# Greasy helices and basic side chains: shaping a nanobody for a Eubacteriales ATPase

How do you cover a surface that is both oily and charged? On this ATPase from Eubacteriales, possibly a single domain of the full protein, hydrophobic helical patches lie among lysines and arginines. A binder has to shield the first from water without burying the second unpartnered. Nothing here was measured: every structure and every effect is a prediction.

Target sequence: MKVRKRDGSLQSFDIDKIKLTLERVSDSLNMPFTGSDLRILTKVIEEEVLKTSKEVIDSGEIHKIVVDTLVKFNFKQIAEAYDNFK

Starting nanobody: QVQLQESGGGLVQPGGSLRLSCAASGSDLRIFPMGWYRQAPGKQREQVATITHIGVTKYADSVKGRFTISRDNAKNTVYLQMNSLKPEDTAVYYCNADYFEDDYLLEGSWGQGTQVTVSS

A model of the two together, with the target as the first chain:
Amino acid sequence: MKVRKRDGSLQSFDIDKIKLTLERVSDSLNMPFTGSDLRILTKVIEEEVLKTSKEVIDSGEIHKIVVDTLVKFNFKQIAEAYDNFK
Amino acid sequence: QVQLQESGGGLVQPGGSLRLSCAASGSDLRIFPMGWYRQAPGKQREQVATITHIGVTKYADSVKGRFTISRDNAKNTVYLQMNSLKPEDTAVYYCNADYFEDDYLLEGSWGQGTQVTVSS
Repeated sequence: MKVRKRDGSLQSFDIDKIKLTLERVSDSLNMPFTGSDLRILTKVIEEEVLKTSKEVIDSGEIHKIVVDTLVKFNFKQIAEAYDNFK
Repeated sequence: QVQLQESGGGLVQPGGSLRLSCAASGSDLRIFPMGWYRQAPGKQREQVATITHIGVTKYADSVKGRFTISRDNAKNTVYLQMNSLKPEDTAVYYCNADYFEDDYLLEGSWGQGTQVTVSS
């Protein structure tokens, strides 16, 4: 699976990059995830991305999946901070 | 891409003060946290202070009460006010910023560093 970035370029989908981003956002807010919460979030996000069955997914679609997953698991403040620049 | 430029380093006596500045430039600047790290000779780079665009700060224990981080979002500039400087504060101070290059990932950028030397 490839991700189409905002500039039209393609990159491989890599769940570890999303995990690192979530860690950086939460740590910067002094709201660090527990290890178990981070594992569940990344698992659900990866499952939702792969469930689209797309060869190429737009980066904006992944952004929405991340925001929706954070809200679903009641991380609303982190979701707002992540989404604030969209 | 985001480029970072530090300034304000120098030589100062123990107990003195310095103010570091770091300005971010580039197109489409969506900078989330900005901050300062430092590295003394032979030591690992360590976090000193960070601040988010909404004003959430984080300090290393060794600098709490002595250093103050602030940010001007309009200028994408972060400042580090360094008071009561000690010889152990001697290091190269690096500016760091995490920014959204695309819709879903943070990317990091580092400045070239500015030397701070605290000696008698």

Both chains are numbered sequentially, with no antibody numbering scheme. In the starting model, the nanobody's CDR1 and CDR2 loops lay around the target's S28, L29 and F85. CDR3 stretched from the target's R24 to its K5 and R6, setting the binder's Y104 among the target's V3, I18, I62 and H63. A script chose the swaps, and each candidate was built on and compared with the current lead, initially this starting design.

## F32→K and V56→L

This pair was strongly disfavored by the calculation, which found no reliable binding pose. In CDR1, F32 had rested against the target's V25, S28, L29, A81 and F85, while V56 in CDR2 touched the target's L29. A lysine charge plausibly suited that largely nonpolar patch poorly, though the larger leucine may have contributed.

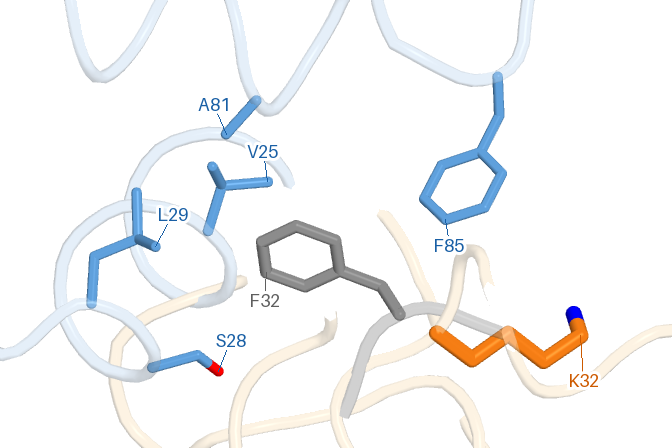
F32→K laid onto the earlier pose near the target's V25, S28, L29, A81 and F85, with the old side chain gray, the new one orange and target residues blue. Here and below, any dashes link polar atoms that lie close in one sampled model; some don't hold up in repeat predictions, and the text doesn't count them.

## T52→V and G108→E

These swaps were predicted to improve binding greatly. Valine kept threonine's contact with the target's S28 while trading a hydroxyl for a methyl. In CDR3, G108 had only grazed the target's R24, and glutamate now formed a salt bridge with it. Either change could have helped, even though the binder's D102 lost its salt bridge to the target's K5. The candidate became the current lead.

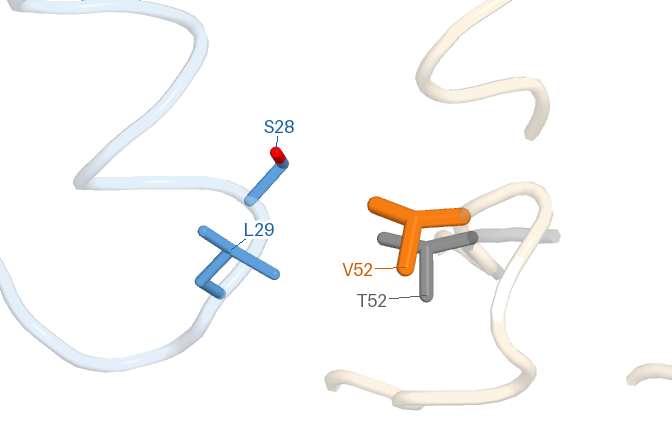
T52→V beside the target's S28 and L29.

## V56→I and L105→D

The calculation heavily disfavored this candidate. Isoleucine still touched the target's L29. In CDR3, aspartate gave up leucine's packing against the target's K17 and I18 and made salt bridges to its K5 and K17. Those ion pairs may not have repaid the lost hydrophobic cover and the cost of stripping water from a carboxylate.

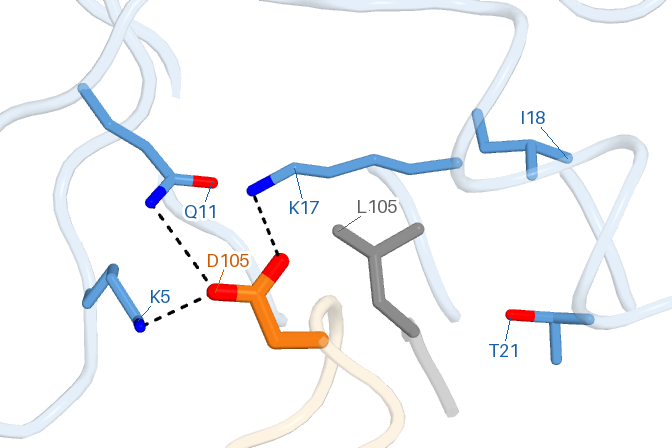
L105→D among the target's K5, K17 and I18.

## R30→W and I54→W

Introducing both tryptophans was predicted to be very damaging. W30 kept contact with the target's F85 and removed a positive charge near its R6. W54 settled against the target's L29 and A81, which isoleucine had scarcely reached. However, the binder's V56, T57 and K58 lost their hold on the target's L29, N30 and D27, suggesting that the added bulk displaced CDR2.

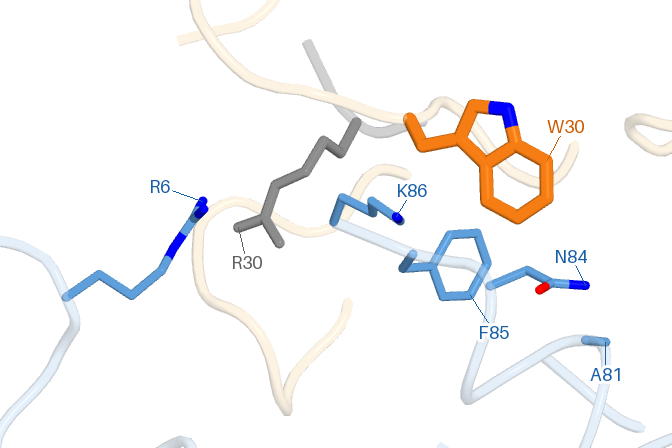
R30→W near the target's R6 and F85.

## R30→E and D102→E

Together, these were predicted to impair binding severely, and no dependable pose emerged. An acid at binder position 30 looked like a natural partner for the target's R6. But D102 had touched the target's K5 and hydrogen-bonded to its S59 and R6 backbone, an arrangement that a longer side chain might upset. Without a pose, the cause stayed uncertain.

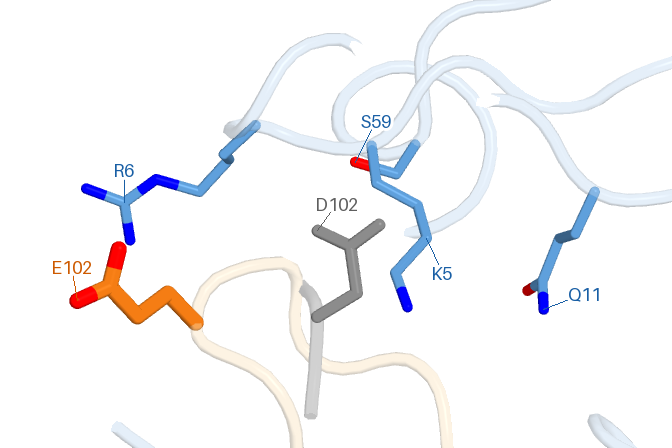
D102→E near the target's K5, R6 and S59.

## P33→L and Y99→F

This combination was predicted to be advantageous. In CDR1, proline had touched the target's S28, and leucine reached its R24 as well. The binder's framework residue Y37 also gained a hydrogen bond to that arginine. Position 99 made no lasting target contact with either ring. Better enclosure of R24 was a plausible explanation, though the swaps were not separated. Both were carried into the new current lead.

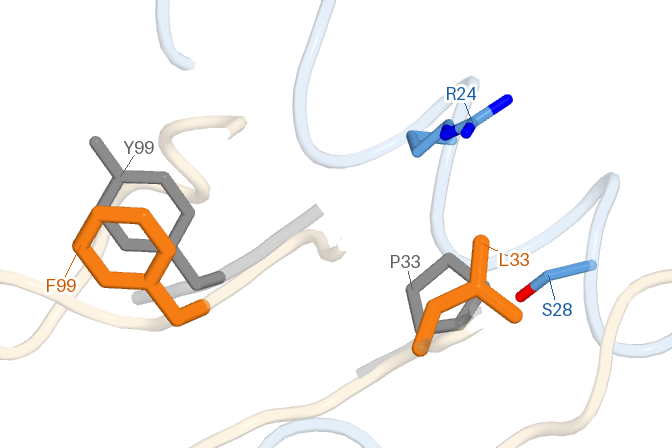
P33→L and Y99→F, shown with the target's R24 and S28.

## T57→Y and L105→Q

The calculation disfavored this pair by a wide margin. Y57 lost the backbone hydrogen bond that threonine had made to the target's N30. Q105 only brushed the target's K17 and T21, where leucine had packed against K17 and I18. The interface thus appeared to loosen at both CDR2 and CDR3.

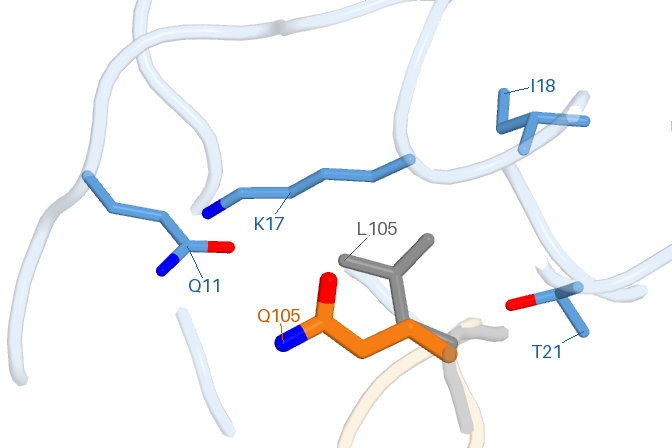
L105→Q near the target's K17, I18 and T21.

## F32→S and T57→N

A large loss of binding was predicted for these swaps. Serine was too small to replace phenylalanine against the target's V25 and A81, and N57 lost the backbone bond to the target's N30. The binder's Y37 and N96 also let go of the target's R24, so the disturbance seemed to spread beyond the edited sites.

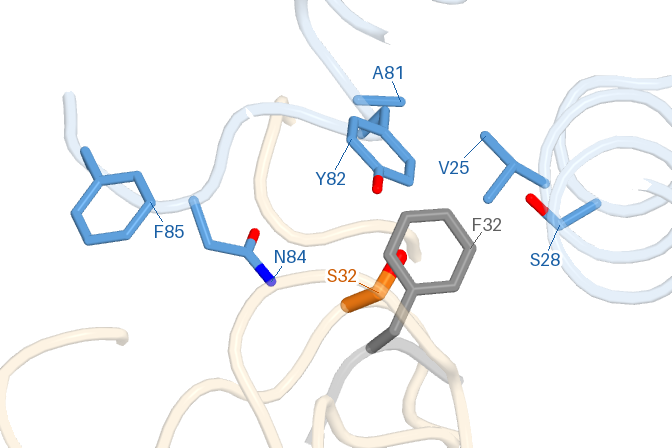
F32→S near the target's V25, A81 and N84.

## H53→V and I54→Y

These neighboring CDR2 swaps were strongly disfavored by the calculation. H53 had hydrogen-bonded to the target's A81 backbone and lain against its N84 and F85; valine kept only F85. Y54 took over the backbone bond and added one to N84, while the binder's Y37 lost its bond to the target's R24. The local contacts alone did not explain so large a decline.

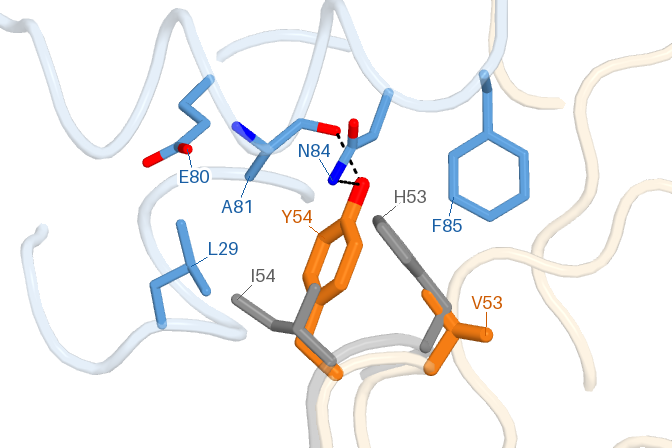
H53→V and I54→Y beside the target's A81, N84 and F85.

## D98→E and L106→S

This CDR3 pair was predicted to impair binding substantially. E98 preserved the salt bridge to the target's R24 but not aspartate's close packing. Serine lost leucine's contacts with the target's T21 and R24, including a backbone hydrogen bond to T21. With the binder's Y37 and N96 also detached from R24, keeping the charge pair was apparently not enough.

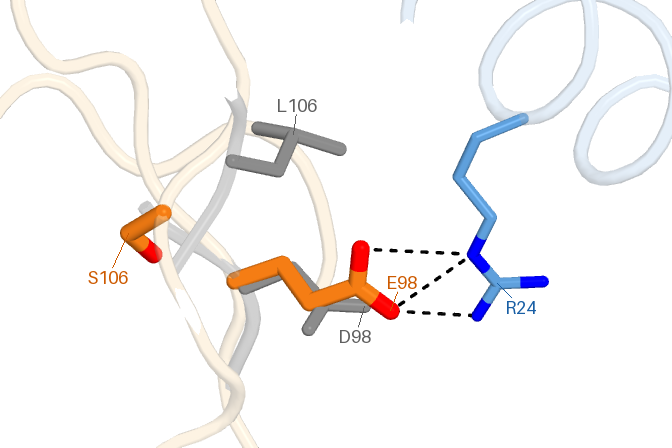
D98→E and L106→S at the target's R24, with the old binder laid onto the new pose.

## I31→L and N96→D

Both swaps together were predicted to be tolerated, with essentially no change. Leucine, like isoleucine, hardly touched the target's F85. D96 turned asparagine's hydrogen bond with the target's R24 into a salt bridge, perhaps adding little because that arginine already had an acidic partner. The current lead was kept.

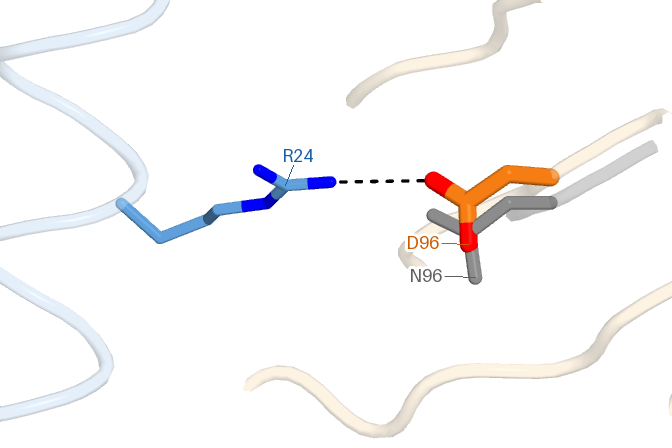
N96→D beside the target's R24.

## I31→T and L105→I

The calculation disfavored this candidate. T31 lost a marginal contact with the target's F85, while I105 packed against the target's K17 and I18 as leucine had. The contacts offered no clear explanation, although β-branching at 105 or polarity at 31 could have affected loop shape.

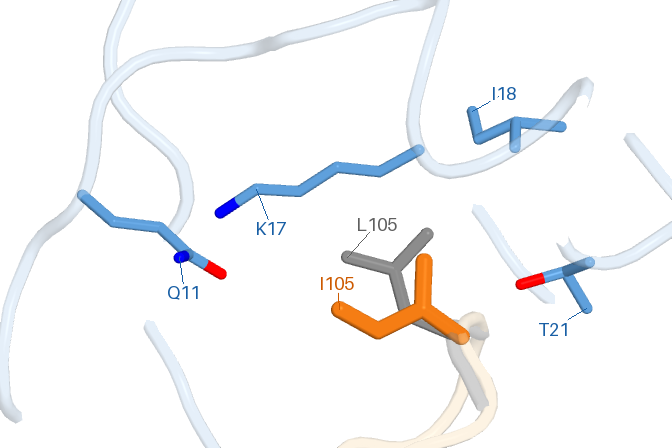
L105→I beside the target's K17 and I18.

## D98→T and L106→M

These swaps were predicted to be highly damaging. Methionine held on to the target's T21 but shifted from its R24 to V25. Threonine could not replace aspartate's salt bridge, and the binder's Y37 and N96 lost their hydrogen bonds to R24. Stripping that arginine of partners was the likeliest cost.

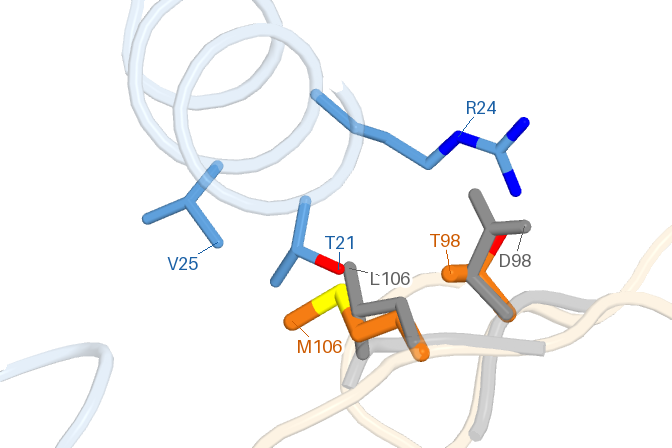
D98→T and L106→M near the target's T21, R24 and V25.

## R30→D and L105→N

This pair was predicted to impair binding. D30 replaced a like-charge encounter with a salt bridge to the target's R6 and still touched its F85. N105 kept the target's K17 but lost I18. Any electrostatic gain may have been outweighed by that missing hydrophobic contact.

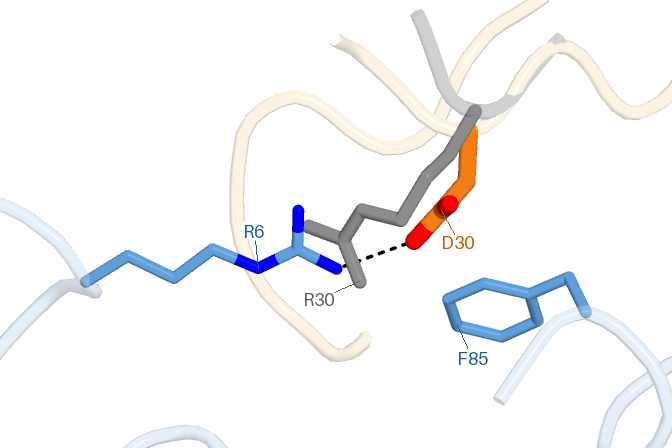
R30→D beside the target's R6 and F85.

## H53→F and L105→D

The calculation came down heavily against this combination. Phenylalanine touched the target's F85 but lacked the ring nitrogen needed for a hydrogen bond to the A81 backbone. D105 touched the target's K17, this time without a salt bridge, and left I18. Hydrogen bonds to the target's R24 and D27 also disappeared, suggesting a broader loss of fit.

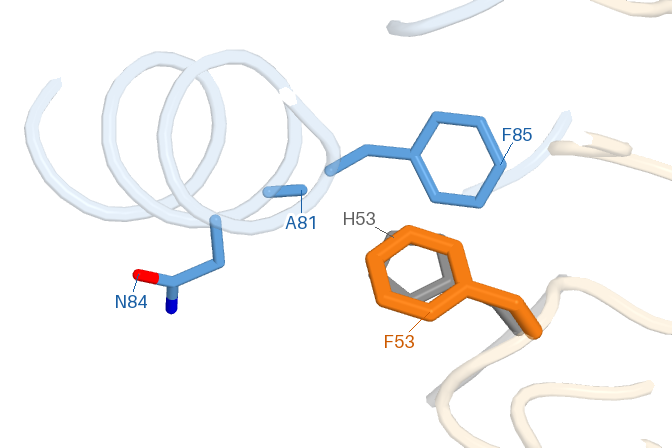
H53→F beside the target's A81, N84 and F85.

## F32→Y and L105→F

These aromatic swaps were disfavored by the calculation. Y32 preserved packing against the target's V25 and A81 and added a hydrogen bond to its S28. F105 reached the target's K17 but not I18, and the binder's Y104 slipped off the target's H63. Hydrophobicity at 105 seemed insufficient without the matching shape.

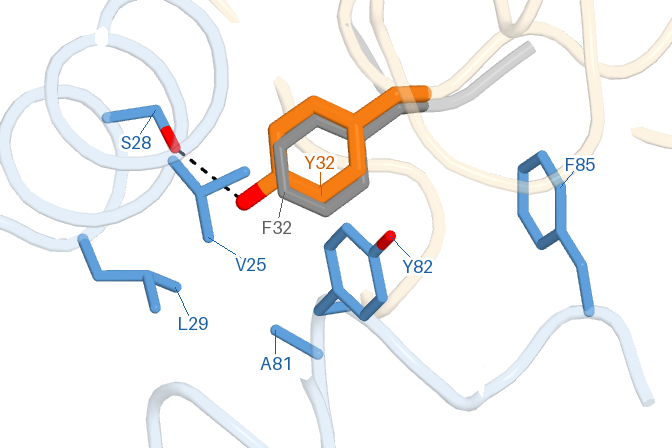
F32→Y near the target's V25, S28 and A81.

## F32→H and F100→L

Replacing both phenylalanines was predicted to impair binding sharply. H32 kept the target's V25 and A81 and hydrogen-bonded to its S28. In CDR3, L100 retained the target's F85 but lost Y82, and bonds to the target's R24 and N30 vanished elsewhere. The smaller side chains may have filled this aromatic corner less well.

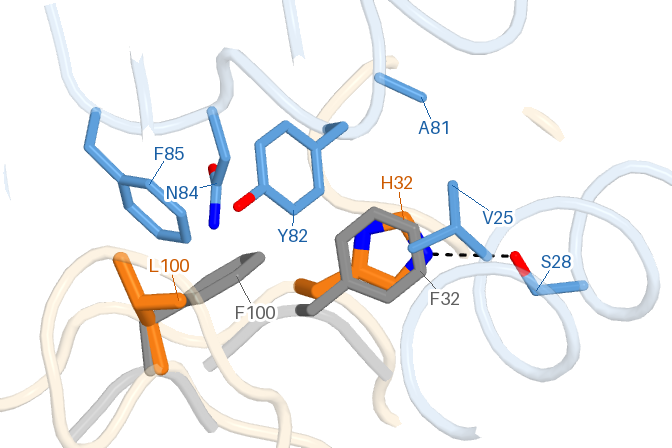
F32→H and F100→L near the target's V25, S28, Y82 and F85.

## The resulting design

The best design combined P33→L, T52→V, Y99→F and G108→E. The calculation strongly favored it over the start and gave a confident interface, although the salt bridge first seen for the binder's E108 was not among its steady contacts.

Final nanobody: QVQLQESGGGLVQPGGSLRLSCAASGSDLRIFLMGWYRQAPGKQREQVATIVHIGVTKYADSVKGRFTISRDNAKNTVYLQMNSLKPEDTAVYYCNADFFEDDYLLEESWGQGTQVTVSS

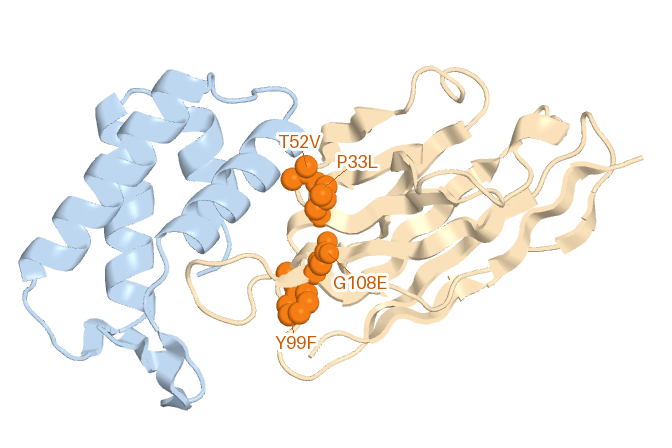
The final complex, with the target pale blue, the binder pale orange and side chains that differ from the start as orange spheres.

## What this target wants

The predictions favor a well-enclosed target R24, with the binder's D98 supplying charge, Y37 and N96 supplying hydrogen bonds, and L33 and L106 packing alongside. Many disfavored candidates lost part of this arrangement.

Along the hydrophobic patches, they favor phenylalanine at binder positions 32 and 100, facing the target's V25, A81, Y82 and F85. They also favor valines at 52 and 56 against the target's L29, and leucine at 105 against its K17 and I18. The binder's H53 and T57 add hydrogen bonds to the target's A81 and N30. Its D103, paired with the target's R6, and the deeply nestled Y104 also carry the modelled interface, but neither was varied.

Because swaps came in pairs, these individual preferences remain inferences. Taken together, the predictions argue against polar replacements at binder position 32, bulky aromatics at 54, and giving up leucine's fit at 105 for a salt bridge. They favor added contacts that leave the existing packing and hydrogen bonds largely in place.